Side-chain changes in a minibinder against a bacterial four-helix bundle protein

The starting design was a three-helix minibinder of 64 residues, modelled against a bacterial four-helix bundle protein. All structures and changes in binding described here were computed rather than measured in the laboratory.

Target sequence: MQKSSFEDLQVLQLAEKLADMIWDIVISWSYFEKDTLGKQIIHSVDSIGANIAEGAGRHNYQNNQRFVKIARGSLHETKYWLKRAYSHKLMTNEQLNRLEPIINDLSPKLNAYLNYLDKAAKTQRKNDH

Starting binder sequence: MEELVNALQRFVDNAPHEEIRSFARRSLERAREVAARGPGSLQPRQQRKFASIVYALRVFSARQ

Folding the sequences together gives this model.
């Protein structure tokens, strides 16, 4: 069956690109910074893609939606840790400028995907008897 | 790690949709960069990340 949209693919691609860029920033930090802030930001950013992927494998839209909501929370957490890293002078303006377009694309696409899943979940419940 | 690189290569070679092939290609390039950093460069987080990508690619391909 042909589908017109790979919205979860698009969101996953952006999440994985963000994760790769953040990884490349964090690996340059000192051991102490990697072991503290680095662990937090890597965990939260990797969770975005992991939860999108997990949701995509679910056979009903409500379960998919649950994982994608967790992914959205992980994006908010990632933004918090980036803010903390910047305030501690672990991020340059150049690095943030490279991340900003990815985050600004990912956030609304995640919300749009959640809206789609919400509508699809409602339709699925009607069809389940 | 090498199993994950091989799986990504198979998607690059065989996936029917360009969007899937493009994502697999980018992921493969990244996986090879991580592998090239040396014997101790593969951390559990990177392996889990690529495993999640391979899983997602399998799901996306099954929709075809």

The binder lay against the target through its second and third helices. Its F23 and F60 packed around target L9 and L12, while Y55 and V59 covered target A53, A56 and G57. Binder R26, R30, R37, K49 and R63 formed salt bridges with an acidic set of target residues: D8, E16, D20 and D24. All mutations below were in the binder. Each variant was built on and compared with the best design so far, called the reference, initially the starting design.

1. Q43E with K49E was predicted to destabilize the complex greatly, and no reliable pose emerged. Binder Q43, in a loop, had only brushed target W23, but K49 in helix 3 had formed salt bridges with target E16 and D20. A glutamate facing those carboxylates would probably turn attraction into repulsion, although its effect was not isolated.

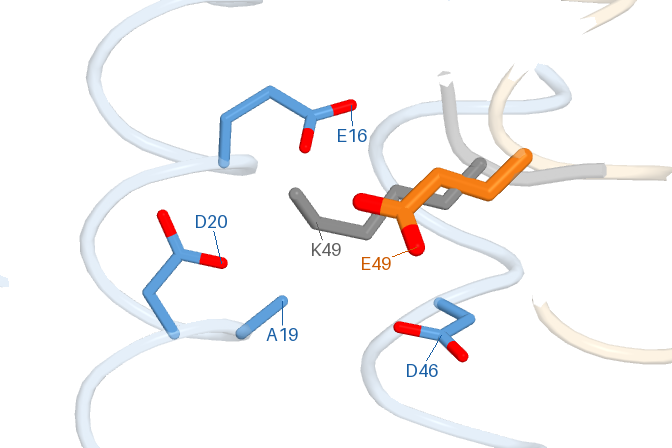
K49E near target E16, D20 and D46, with the old side chain gray, the new one orange and target residues blue. Only one of the repeated predictions is pictured each time, with dashes for its possible hydrogen bonds; the description keeps to bonds found in a majority of the models.

2. R26Q, Q46Y, K49R and F60K gave a much poorer predicted binder, which could not be placed with confidence. Binder R26 had paired with target D20, and Q46 had rested on target W23. K49R preserved a charge, but F60K introduced one where a ring in helix 3 had packed against target D8, L9 and L12. Lysine plausibly suited the leucines poorly.

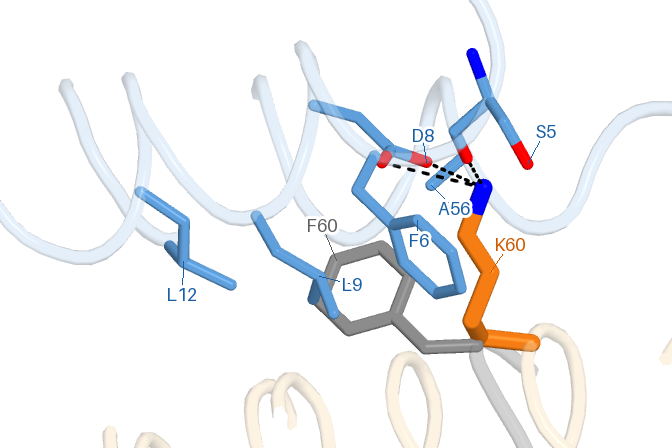
F60K beside target D8, L9 and L12.

3. With R26N, Q46W, K49N and F60R, the modelled interaction became far weaker. The asparagines removed positive charges facing target D20, tryptophan added bulk beside target W23, and arginine replaced the ring on the target's leucines. No dependable pose was available to distinguish these possible causes.

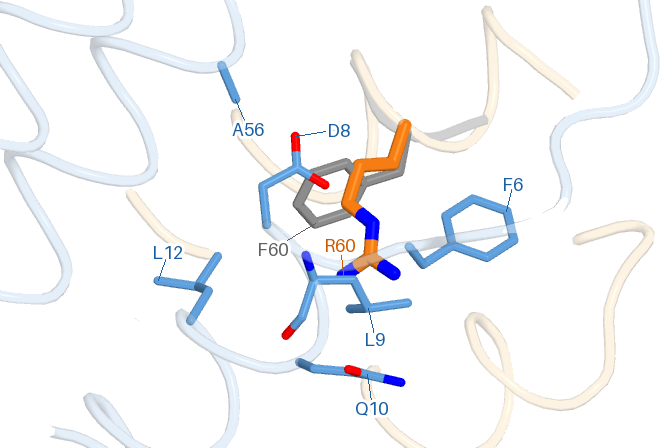
F60R near target D8, L9 and L12, with the variant laid onto the earlier design's pose.

4. The predicted effect of V12A and S41E was positive, and this variant became the reference. Binder position 12, in helix 1, had no lasting target contact before or after. In the loop, S41 had also lacked one, whereas E41 packed against target K34 and formed a salt bridge with it. This new charge pair may have helped, though a contribution from V12A could not be excluded.

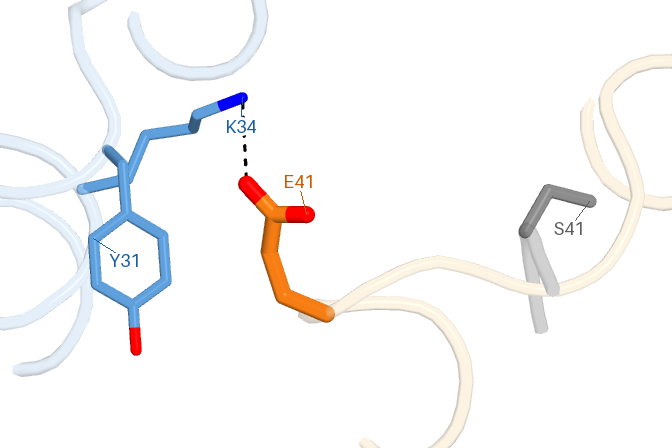
S41E near target Y31 and K34, with the old binder laid onto the new pose.

5. The variant carrying F23Y, R30L, L42M and R45K was expected to be a much weaker binder, and its position on the target was uncertain. In helix 2, F23Y added a hydroxyl to the ring lying on target L9 and L12, while R30L removed the charge that had paired with target D20 and D24. Either could have been costly. The other two mutations were conservative, at positions that had touched target W23 (binder L42) and target K39 and I42 (binder R45).

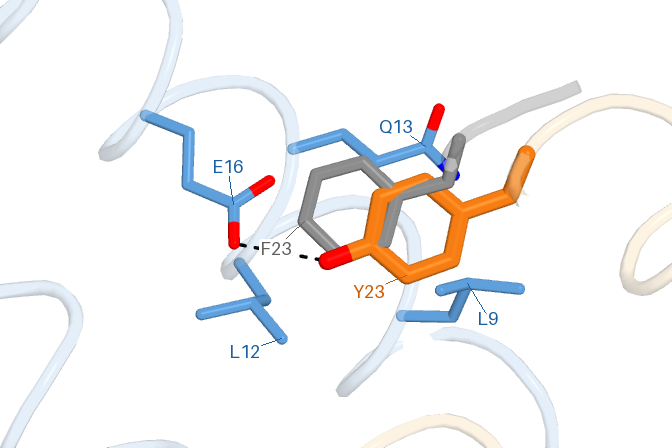
F23Y among target L9, L12, Q13 and E16.

6. E2Q, Q43P and S52T were together predicted to stabilize the complex and were carried forward. Binder P43 packed against target W23, which glutamine had only grazed; proline offers a nonpolar ring and may also stiffen the loop. In helix 3, T52 lightly touched target G49, A50 and A53, where serine had packed on A50. Position 2 stayed out of the interface. Binder L42 lost its contact with target W23 and E41 its pairing with target K34, so that salt bridge appeared dispensable.

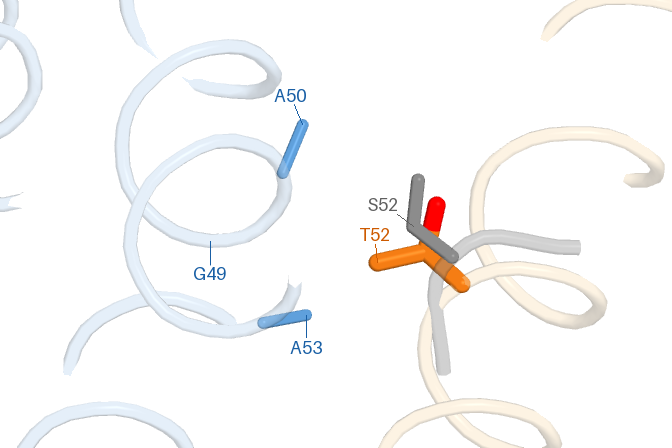
S52T beside target G49, A50 and A53.

7. A strongly negative effect was predicted for H17W, I20Y, Y55S and R63Y. The new aromatic residues at binder positions 17 and 20 both packed on target F6. In helix 3, however, S55 lost the tyrosine's contact with target A53, and Y63 lost the arginine's salt bridge to target D8 and hydrogen bond to the backbone of target A56. The added packing apparently could not offset these losses.

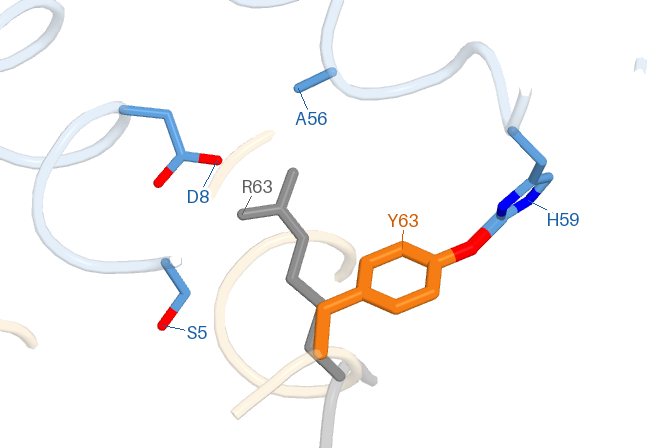
R63Y near target S5, D8, A56 and H59.

8. The combination E19I, R26K, F60N and R63M was a far poorer predicted binder. Binder N60 hydrogen-bonded to target D8 and touched target F6 and L9, but no longer reached target L12. M63 packed on target K3 and gave up the arginine's polar contacts. In helix 2, I19 kept target F6 but lost L9, K26 lost the hydrogen bond to target Q13, and R30 parted from target D24. Both packing and charge pairing had thus eroded.

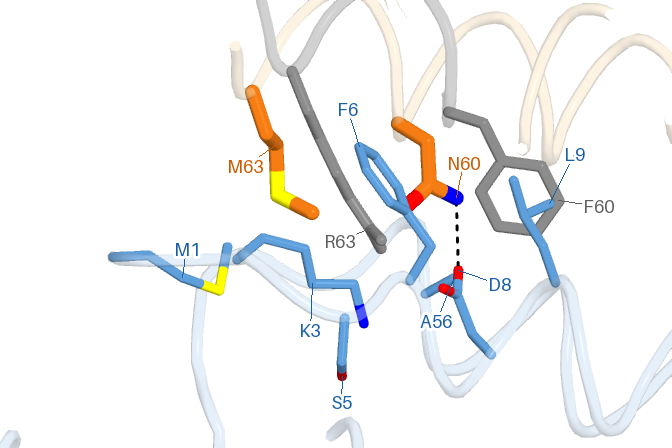
F60N and R63M near target F6, D8, L9 and A56.

9. E19S, R30M and V59A weakened the modelled interaction sharply. Binder M30 only skimmed target D20, where arginine had hydrogen-bonded to the backbone and formed salt bridges with both D20 and D24. The shorter S19 and A59 lost target L9 and G57, respectively. Salt bridges from binder R37 and K49 also disappeared, suggesting that the disturbance spread along the acidic surface.

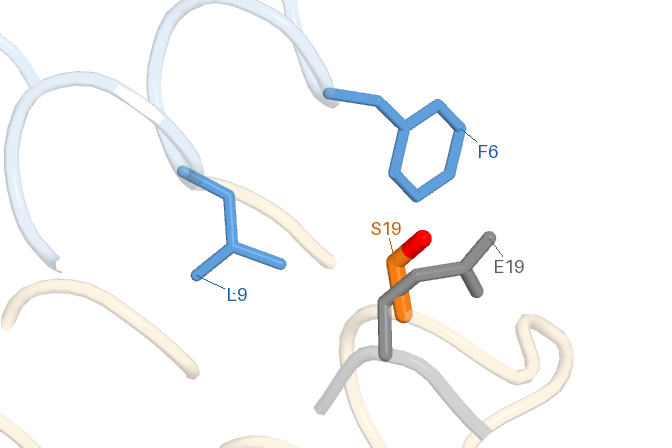
E19S beside target F6 and L9.

10. E19M with R26E was expected to be a weaker binder. Binder M19 kept the packing on target F6 and L9 and added Q10, while E26 hydrogen-bonded to target Q13 as arginine had. Apart from a lost hydrogen bond between binder R30 and the backbone of target D20, the contacts explained little. Placing a negative charge near an acidic surface may have contributed.

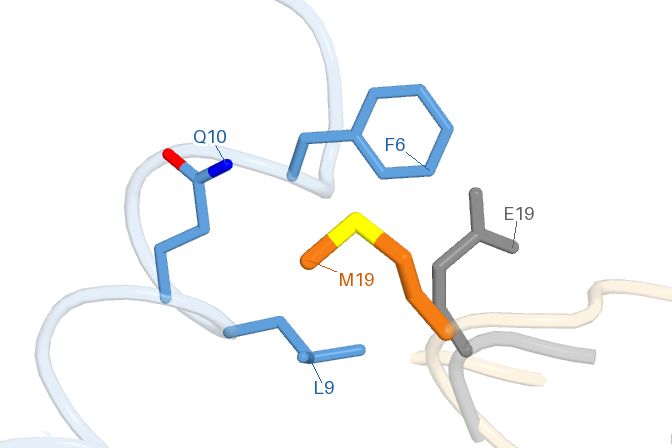
E19M beside target F6, L9 and Q10.

11. I53M and F60L, both in helix 3, were predicted to destabilize the complex severely. Binder M53 packed on target E16 as isoleucine had. L60 retained target D8 and L9 but lost L12, and binder R26 and R63 lost their hydrogen bonds to target Q13 and A56. Hydrophobicity alone seemed insufficient at position 60, perhaps because reaching target L12 required the larger ring, although I53M may have shared the blame.

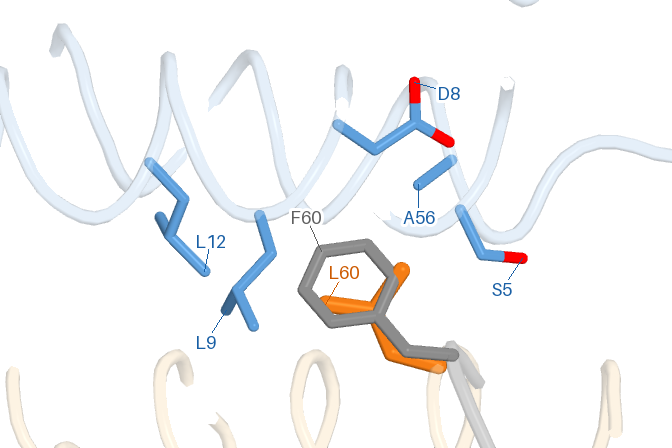
F60L beside target D8, L9 and L12.

12. R26K, R37Q, R45Q and S61V produced a better predicted binder, which became the reference. In helix 2, Q37 replaced the arginine's salt bridge to target D24 with hydrogen bonds to both W23 and D24. An amide can donate and accept hydrogen bonds, which may suit neighbouring indole and carboxylate groups. Binder K26 lost its hold on target Q13, Q45 only brushed target W23 and D46 where arginine had packed on W23, and position 61 made no persistent target contact. Q37 offered the clearest explanation, but was not tested alone.

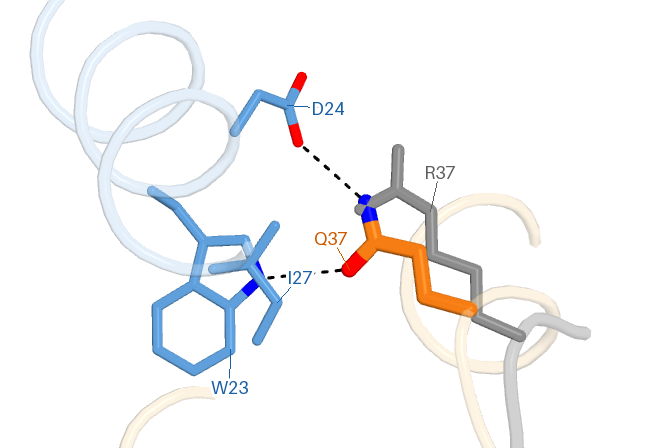
R37Q near target W23, D24 and I27.

13. For Q37R with P43D, the predicted effect was negative. Binder R37 regained the salt bridge to target D24 at the expense of the glutamine's hydrogen bonds, and D43 made only marginal contact with target W23, where proline had packed. Both mutations loosened the hold on this tryptophan, a plausible common cause.

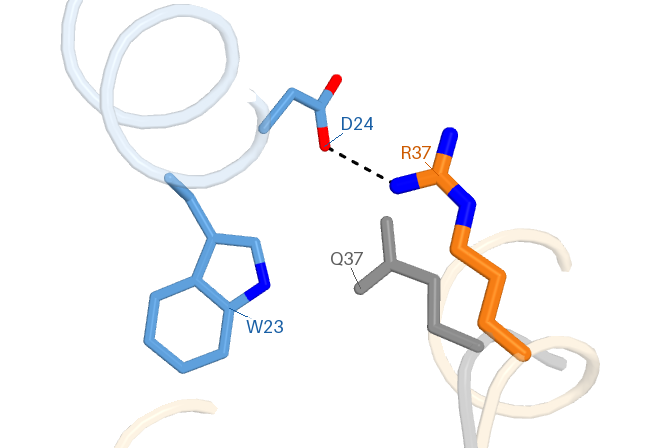
Q37R beside target W23 and D24.

14. The modelled interaction grew much weaker with Q46H and Q64F. Binder H46 still packed on target W23, and the terminal F64 packed on target F6, where glutamine had grazed S5. Elsewhere, binder Q37 lost its hydrogen bond to target W23 and K49 its packing on target E16. These modest changes did not readily explain so large an effect.

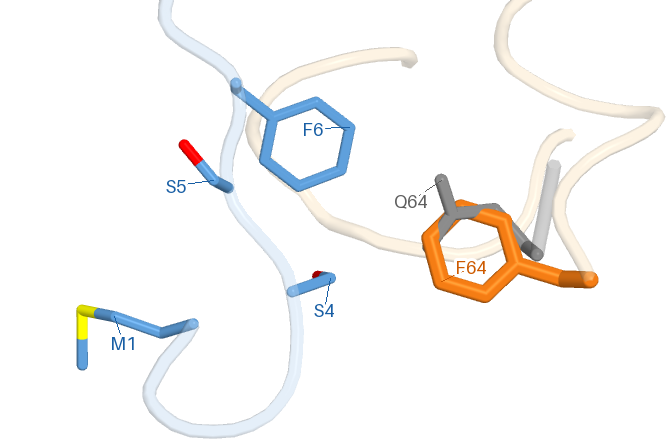
Q64F near target S4, S5 and F6.

15. Q37R, Q45H, K49R and A51S yielded a poorer predicted binder. Binder R49 kept the salt bridges to target E16 and D20 and added one to D46, H45 packed on target W23 and I42, and position 51 remained out of contact. R37 again traded the hydrogen bonds to target W23 and D24 for a salt bridge to D24. A richer set of contacts therefore did not ensure improvement, and the repeated decline with Q37R pointed towards glutamine there, without proving the case.

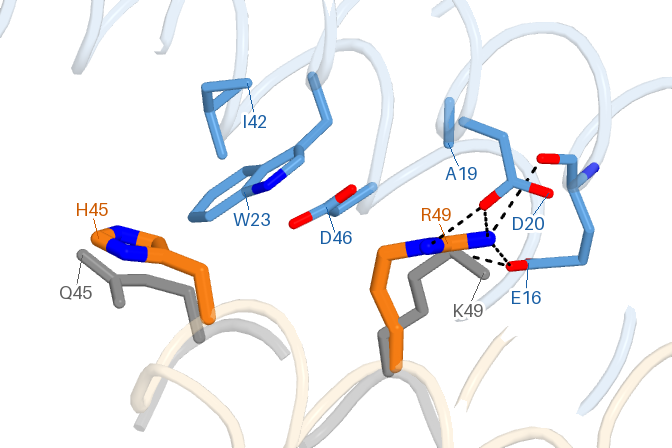
K49R and Q45H near target E16, D20, W23, I42 and D46.

16. I20N with F60H was expected to be a far weaker binder, and no trustworthy pose was obtained. Binder I20 in helix 2 had only lightly touched target L9, whereas F60 had packed on target D8, L9 and L12. Histidine kept a ring, but a smaller and more polar one, probably ill suited to the leucines. I20N might also have disturbed the binder's own fold.

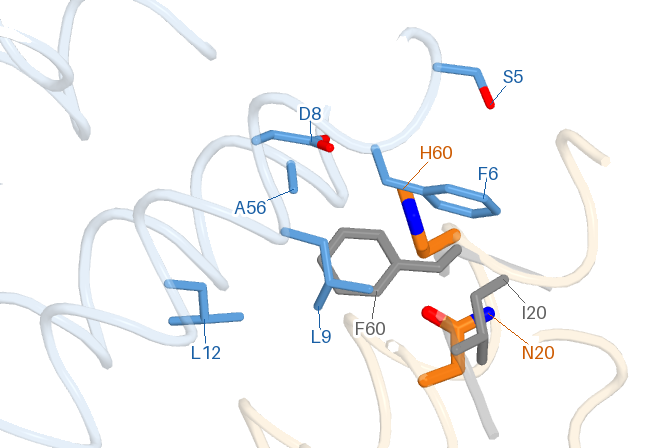
F60H and I20N near target F6, D8, L9 and L12.

17. I53T and R63H were predicted to destabilize the complex. Binder T53 kept the packing on target E16 and added a hydrogen bond to it, but K49 lost its salt bridge to that residue. The shorter, largely neutral H63 only grazed target Q2 and A56, without the salt bridge to target D8 or the backbone hydrogen bond. The new hydrogen bond seemed a poor exchange for those charge pairs.

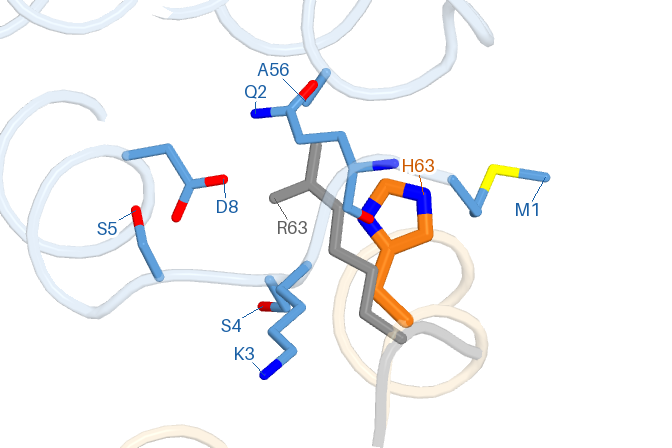
R63H near target Q2, S5, D8 and A56.

The best design overall was variant 12, which carried E2Q, V12A, R26K, R37Q, S41E, Q43P, R45Q, S52T and S61V. It was predicted to be a much stronger binder than the starting design, with a confidently modelled interface.

Final binder sequence: MQELVNALQRFADNAPHEEIRSFARKSLERAREVAAQGPGELPPQQQRKFATIVYALRVFVARQ

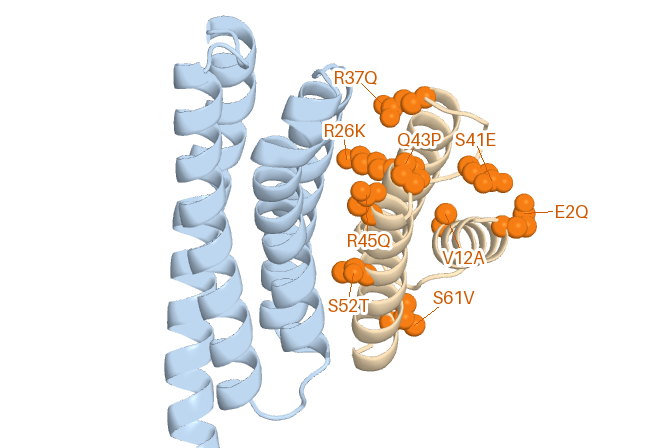
The whole final complex, with the target pale blue, the binder pale orange and side chains that differ from the start as orange spheres.

Because mutations always came in groups, the preferences at individual positions remain inferences. The predictions favored phenylalanine at binder positions 23 and 60, covering target L9 and L12; every variant with a charged, polar or smaller residue at 60 fared far worse. They favored long, positive side chains opposite the acidic residues: binder R30 for target D20 and D24, K49 for target E16 and D20, and R63 for target D8 and the backbone of A56. Around target W23, they favored the neutral binder residues Q37, P43 and Q46. Binder T52, Y55 and V59 covered the target's small A50, A53, A56 and G57, while E19 and I53 packed on target F6 and E16, respectively.

The predictions disfavored new acidic residues facing the target's acidic surface, removing the charge at binder positions 30, 49 or 63, and shrinking the side chains at 55 or 59. Extra aromatic packing on target F6 and additional salt bridges did not reliably help, and were no substitute for keeping these central contacts intact.